Substitutions in a nanobody against a Cro/CI family transcriptional regulator

The target was a Cro/CI family transcriptional regulator from Enterobacteriaceae: MSDFPSILREVGLEVVAKATSRTVRQIYKWEKKKTLPRSDFTGETFLAKAIAEASNGRFTEKQILDAAINGRRSTSQEA

The starting binder was a nanobody of 118 residues: QVQLQESGGGLVQAGGSLRLSCAASGYPVSDLNVGWYRQAPGKEREFVAAILILDITDYADSVKGRFTISRDNAKNTVYLQMNSLKPEDTAVYYCAAVRYLNRPTRYWGQGTQVTVSS

A model of the two together, with the target as the first chain:
Amino acid sequence: MSDFPSILREVGLEVVAKATSRTVRQIYKWEKKKTLPRSDFTGETFLAKAIAEASNGRFTEKQILDAAINGRRSTSQEA
Amino acid sequence: QVQLQESGGGLVQAGGSLRLSCAASGYPVSDLNVGWYRQAPGKEREFVAAILILDITDYADSVKGRFTISRDNAKNTVYLQMNSLKPEDTAVYYCAAVRYLNRPTRYWGQGTQVTVSS
Repeated sequence: MSDFPSILREVGLEVVAKATSRTVRQIYKWEKKKTLPRSDFTGETFLAKAIAEASNGRFTEKQILDAAINGRRSTSQEA
Repeated sequence: QVQLQESGGGLVQAGGSLRLSCAASGYPVSDLNVGWYRQAPGKEREFVAAILILDITDYADSVKGRFTISRDNAKNTVYLQMNSLKPEDTAVYYCAAVRYLNRPTRYWGQGTQVTVSS
């Protein structure tokens, strides 16, 4: 299973930026943090859906959300 | 369908503490992403804290270090422990939840009033 940074690079960082109406710099931040903003998990934004649509069927929204939450899981376990 | 009921609000002096509860029914809280939001009169509703599946948490900068969100799966309830309360924390507090899978619907509680006197 691809991790979240790998999904971003397979779709293309500029493609992701365009699909989500964000800057490439913001996509680098997501890549570095290995996750999406909290707003996507609480249903305030639909960034994973936009990335899935831009992937032309390579990734589903569920696959992207699963990868992103796992990125938060590894980060939150640092303590 | 998910139903949420908040409790634990009230009047407290500045510096005091309160614990809010968000009791869920109709769906396991372990499979919900749950957030607390607050709205003061004349202001927009703002994010306070969230607990995601796998107990991953996030906080607004204004409450970091003072508020703690937690989950009790046996009671199907999410808690917001609020310490070092300030008059600026006065608001109606709402919990909201989405199912991790199939997220288009956000379920809201009715809200609980928190008033912090100086």

The site had two parts. Target residues Arg38 to Phe46 ran from a helix into a loop, while a helical stretch from Glu61 to Ser76 presented hydrophobic Leu65 and Ile69 among charged side chains. Residues are numbered sequentially along each chain, without an antibody numbering scheme. All structures and binding changes described here were computed, and none was measured.

With Arg103His, in the binder's CDR3, predicted binding was comparable to that of the starting design, which remained the running best. Arginine had formed a salt bridge with target Glu61 and a hydrogen bond to the backbone of Asp40. Histidine lost both but lay against target Phe46 as well as Leu65, so ring packing may have compensated.

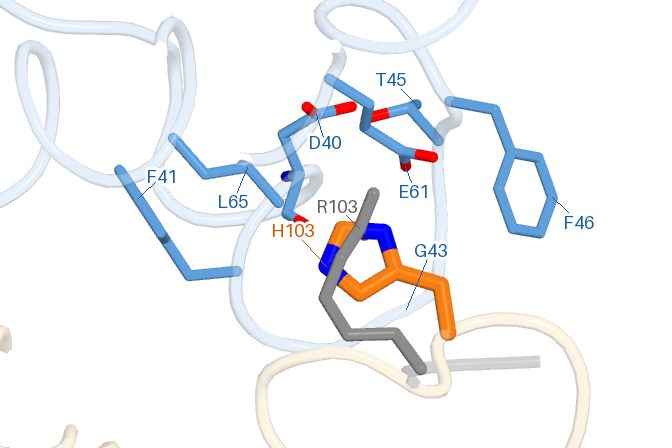
Arg103His near target Asp40, Phe46, Glu61 and Leu65, with the old side chain gray, the new one orange and target residues blue. Each close-up shows one of several predicted models, with close polar atoms joined by dashes; a bond that most other predictions lack is treated as absent in the text.

In the next variant, Asp58Gly in CDR2 made the modelled binder far less sticky and was rejected. Aspartate had rested against target Arg38, and with glycine no reliable bound arrangement emerged. Removing an acidic side chain beside a basic patch, or loosening the backbone, could have been responsible.

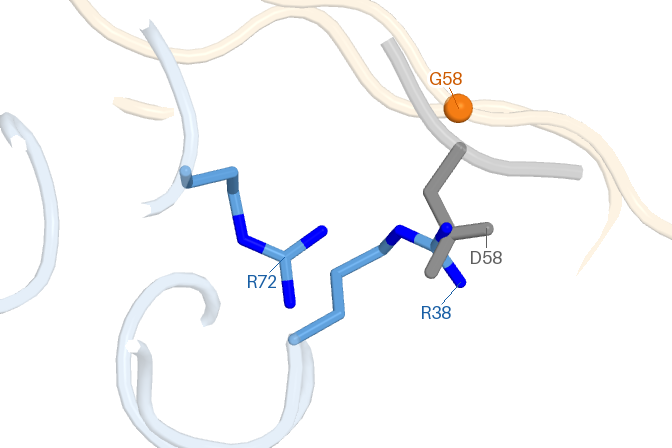
Asp58Gly with target Arg38 and Arg72.

Arg106Ile in CDR3 yielded a binder predicted to grip far less firmly than the running best. Arginine had lain along target Gly43 and Glu44, whereas the variant could not be placed with confidence. A short, branched hydrocarbon was probably a poor partner for this acidic loop.

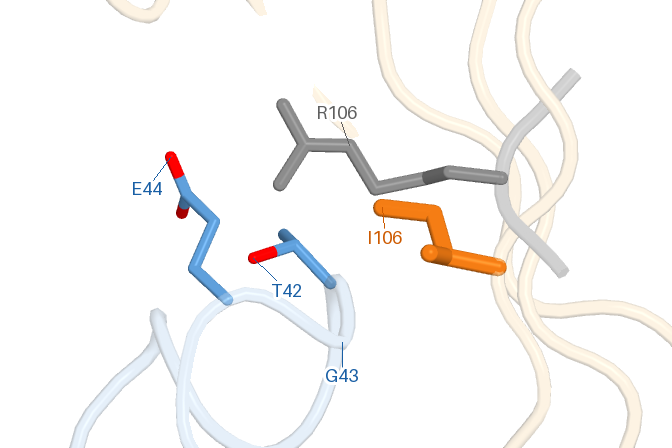
Arg106Ile with target Thr42, Gly43 and Glu44.

Ile56Leu was then made in CDR2, and the computed outcome was an improvement, making this variant the running best. Both side chains touched target Ile69, Arg72 and Arg73. Since the partners were unchanged, the gain may have come from shape: leucine branches farther from the backbone and could have settled better among them.

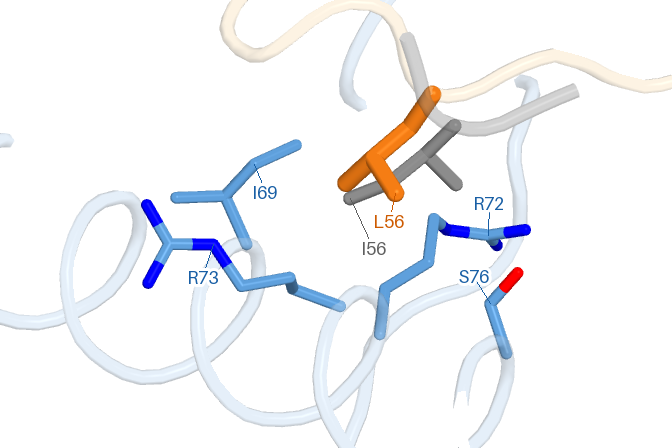
Ile56Leu with target Ile69, Arg72, Arg73 and Ser76.

Carrying Leu52Ile in CDR2, the modelled complex appeared less stable than the running best, so leucine stayed. Either residue reached target Phe41 and Ile69, spanning the two parts of the site. The contacts alone did not explain the decline, though branching next to the backbone may have fitted less well.

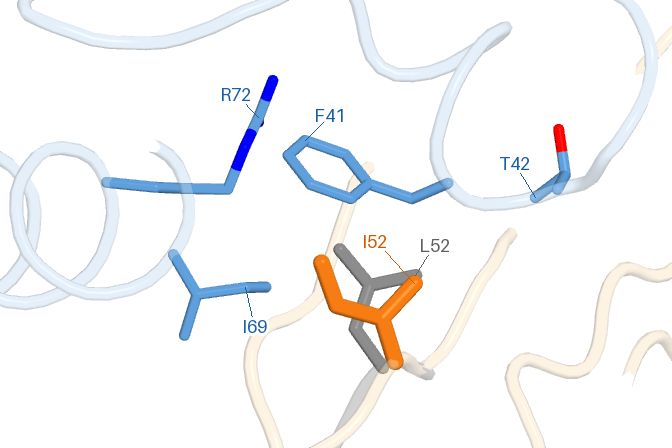
Leu52Ile with target Phe41 and Ile69.

When Arg103Lys was made, expected binding was comparable to the running best, which kept its arginine. That arginine formed salt bridges with target Asp40 and Glu61, bonded to the Asp40 backbone and touched Phe46 and Leu65. Lysine held no lasting contact, suggesting that this elaborate network contributed less than its appearance implied.

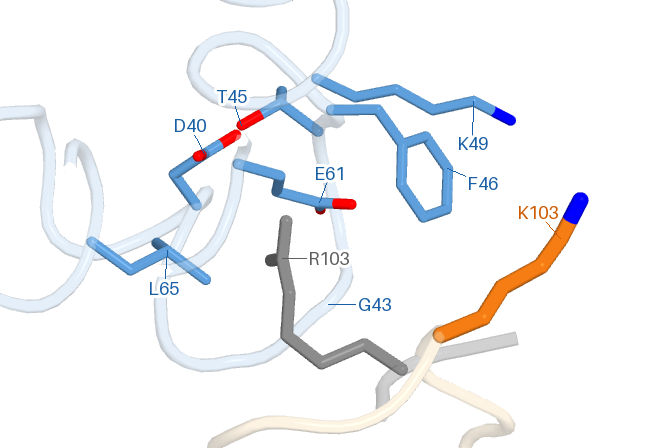
Arg103Lys with target Asp40, Phe46, Glu61 and Leu65.

Leu54Phe in CDR2 rendered the binder stickier in the prediction and was carried forward. Leucine had touched only target Ile69 in the running best, while the ring also reached Arg73. Aromatic rings can lie favorably against arginine, but the cause of the gain was uncertain, because binder Tyr100 also lost its packing with target Leu65 and its hydrogen bonds to the backbone of Leu65 and Asp66.

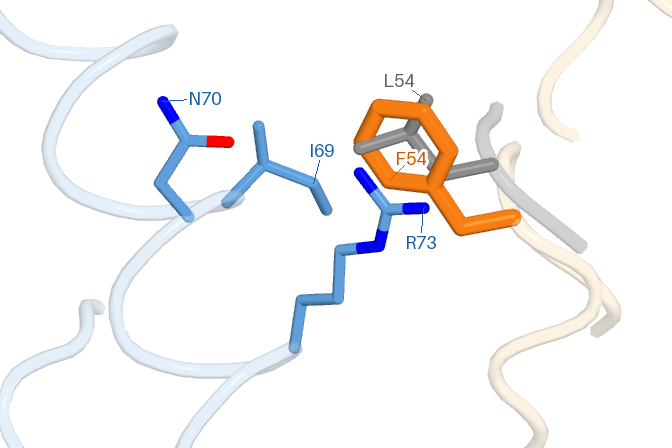
Leu54Phe with target Ile69, Asn70 and Arg73.

Pro104Ser in CDR3 gave a binder computed to hold the target more firmly, and it became the running best. Proline had made no persistent contact, and serine only grazed target Phe46. Meanwhile, binder Asp58 lost a salt bridge to target Arg38, and binder Arg106 lost contact with target Glu44. These changes did not account for the gain; release of proline's backbone constraint was one possibility.

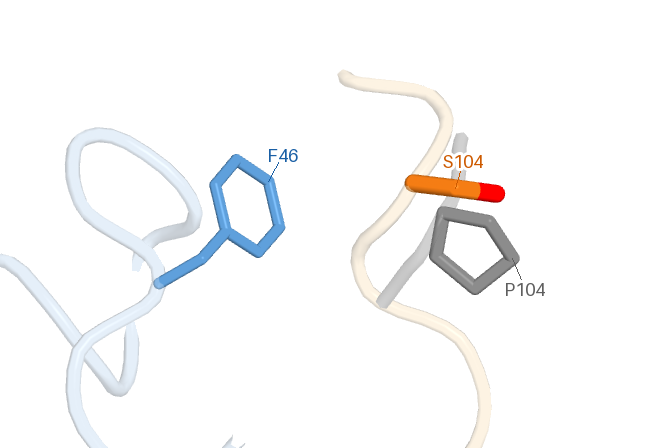
Pro104Ser with target Phe46.

The next substitution was Asn33Asp in CDR1, and predicted binding declined, so it was dropped. Both residues touched target Phe41, but only asparagine hydrogen-bonded to its backbone, plausibly because an amide can donate a hydrogen bond and a carboxylate cannot. Binder Arg103 also lost its hold on target Thr45 and Phe46, although binder Arg106 gained contact with target Gly43 and Glu44.

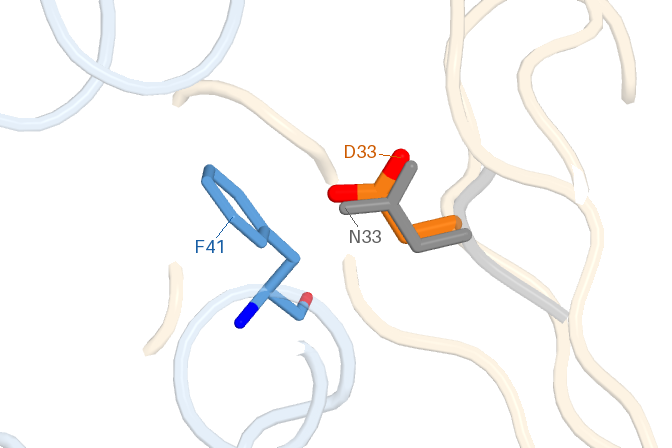
Asn33Asp with target Phe41.

With Asp58Glu, the modelled complex looked about as stable as the running best, which was retained. Glutamate kept the contact with target Arg38 and added a salt bridge to Arg72. Either acid apparently suited this position, and the extra ion pair may have been offset by the cost of ordering a longer side chain.

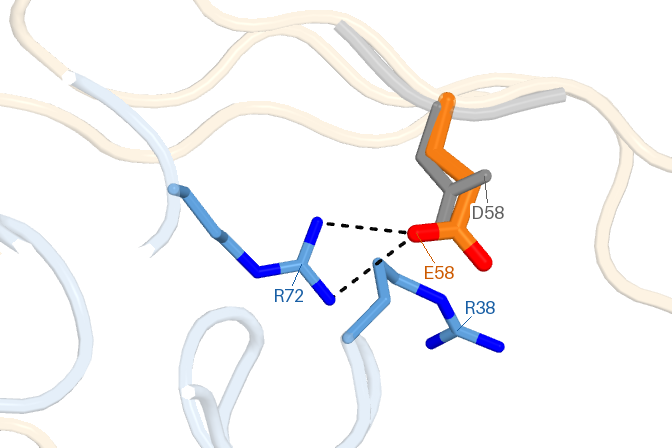
Asp58Glu with target Arg38 and Arg72.

After Val98Ala in CDR3, binding was predicted to be much the same, and valine stayed. Alanine still touched target Thr42, so a smaller side chain seemed sufficient. Nearby, binder Tyr100, Arg103 and Ser104 gained packing with target Leu65, Gly43 and Phe46, respectively, while Arg103 lost its hydrogen bond to the backbone of target Thr45.

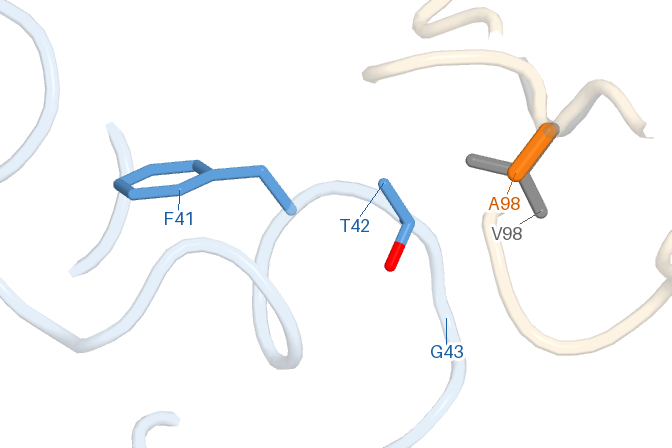
Val98Ala with target Phe41, Thr42 and Gly43.

Val98Trp left the binder far less sticky by computation and was discarded. Valine had sat against target Thr42, but with tryptophan no dependable complex was predicted. The large indole ring probably had too little room against the target loop.

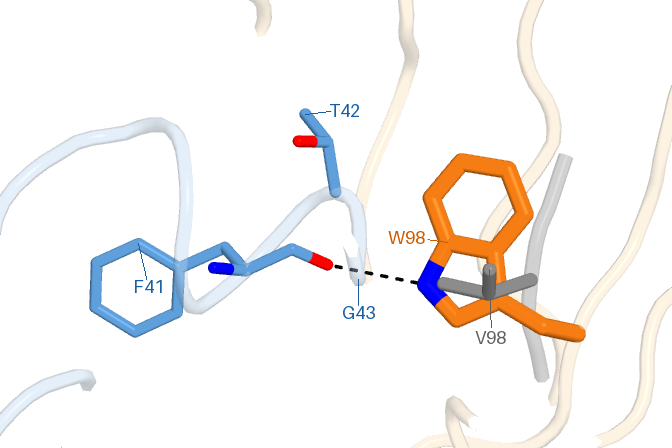
Val98Trp with target Phe41, Thr42 and Gly43.

Leu52Tyr produced a binder with a far weaker predicted grip than the running best. Tyrosine kept leucine's contacts with target Phe41 and Ile69 and extended to Arg72. Binder Asp58 gained a salt bridge to that arginine, but binder Ala50 parted from target Arg38. The bulkier, more polar ring may have disturbed a close fit despite touching more of the target.

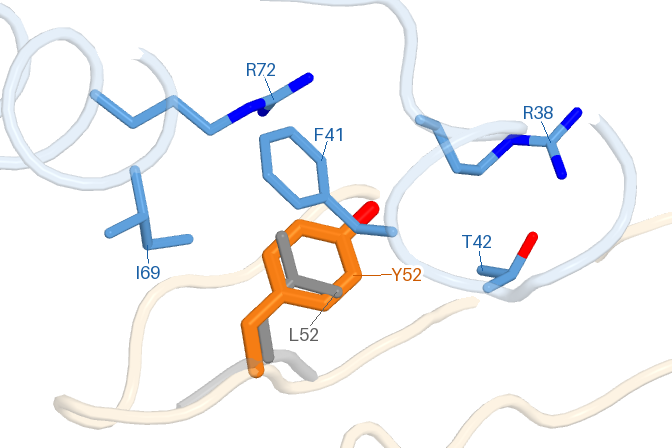
Leu52Tyr with target Arg38, Phe41, Ile69 and Arg72.

Leu101Lys was introduced in CDR3, with essentially no change in computed binding, and was not kept. Leucine had leaned on target Lys62, whereas lysine found no regular partner, suggesting that this contact was dispensable. Elsewhere, binder Asp58 gained a salt bridge to target Arg38, and binder Arg103 exchanged its bond to the backbone of target Thr45 for packing against Asp40.

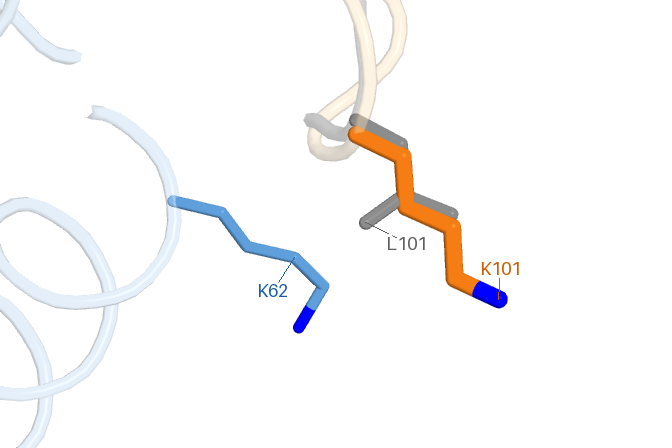
Leu101Lys with target Lys62.

Carrying Val98Phe, the predicted complex appeared far less stable than the running best. The ring touched target Gly43 in addition to Thr42. Binder Thr57 and Asp58 gained polar links to target Arg72, and binder Tyr100 met target Leu65, but binder Leu52 lost target Ile69. As with tryptophan, excess bulk was the likely problem, here perhaps shifting the nanobody on the site.

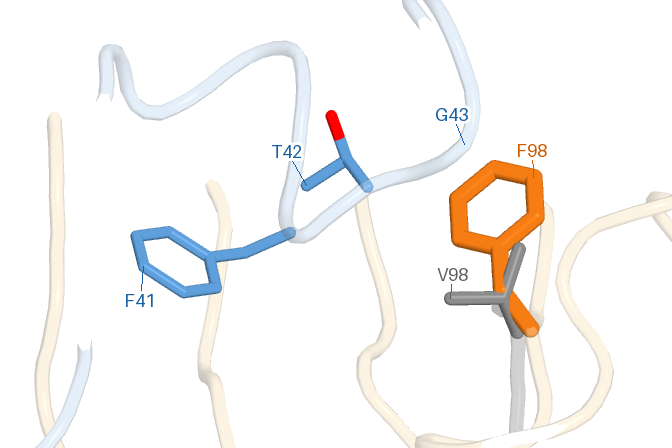
Val98Phe with target Phe41, Thr42 and Gly43.

When the reversion Phe54Leu was made, expected binding was comparable, and the running best kept phenylalanine. This time leucine reached both target Ile69 and Arg73, just as the ring did. The earlier advantage of phenylalanine may therefore have depended on its background, which had since acquired Pro104Ser.

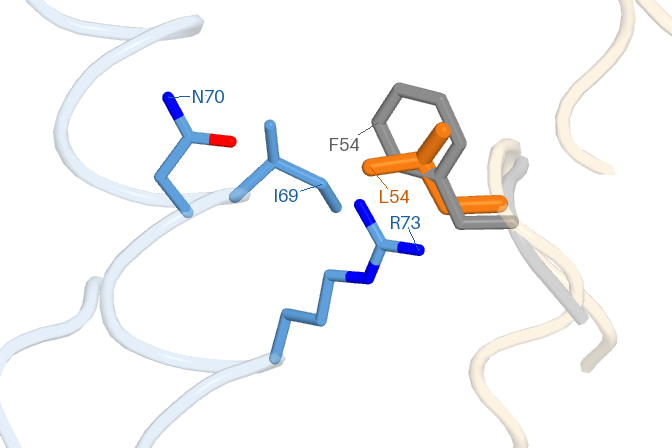
Phe54Leu with target Ile69, Asn70 and Arg73.

Leu56Asp made the modelled binder far less sticky and was rejected. Aspartate formed a salt bridge with target Arg72 but gave up leucine's packing against Ile69, Arg72 and Arg73. New links from binder Leu52 to target Arg72 and from binder Asp58 to target Arg38 did not rescue it. Arginines offer hydrocarbon stems as well as charge, and covering nonpolar surface seemed to matter more here.

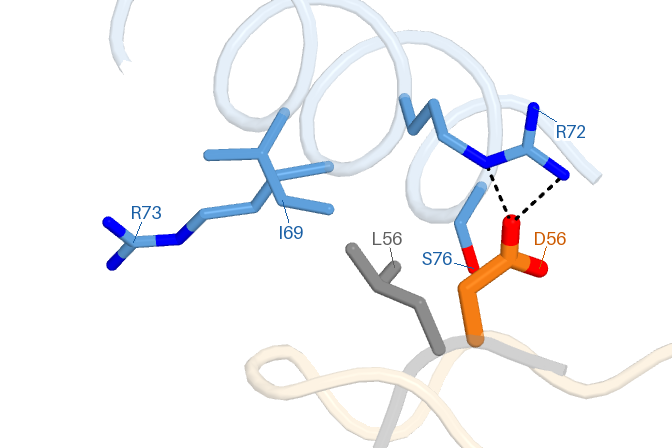
Leu56Asp with target Ile69, Arg72, Arg73 and Ser76.

The best design overall carried Leu54Phe/Ile56Leu/Pro104Ser, had a confidently modelled interface and was predicted to bind far better than the start: QVQLQESGGGLVQAGGSLRLSCAASGYPVSDLNVGWYRQAPGKEREFVAAILIFDLTDYADSVKGRFTISRDNAKNTVYLQMNSLKPEDTAVYYCAAVRYLNRSTRYWGQGTQVTVSS

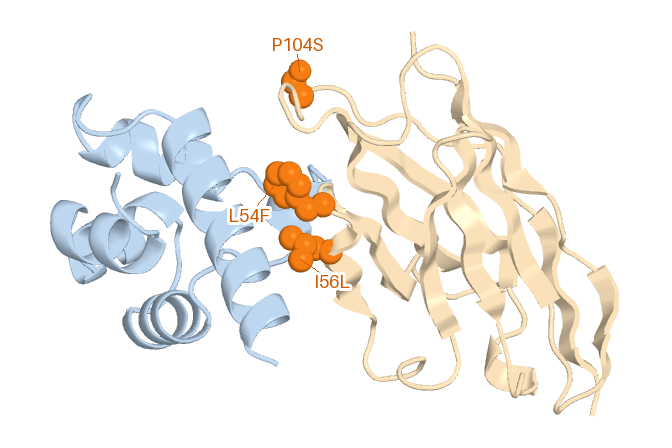
The whole final complex, with the target pale blue, the binder pale orange and the side chains of Leu54Phe/Ile56Leu/Pro104Ser as orange spheres.

Taken together, the predictions favored a well-fitted hydrophobic CDR2 over target Phe41, Ile69, Arg72 and Arg73. Leucine was the best residue tried at binder positions 52 and 56, while phenylalanine or leucine served at 54 in the final background. Around this patch, they favored binder Asn33 bonding to the backbone of target Phe41, an acid at 58 beside target Arg38, a small side chain at 98 against target Thr42, and arginine over isoleucine at 106. Serine was preferred to proline at binder position 104, and positions 101 and 103 tolerated the substitutions tried.

The binder changes that the predictions disfavored were aromatic bulk at 52 or 98, isoleucine at 52, glycine at 58, and aspartate at 33 or 56. An added salt bridge did not by itself signal better predicted binding, especially when it came at the expense of hydrophobic packing.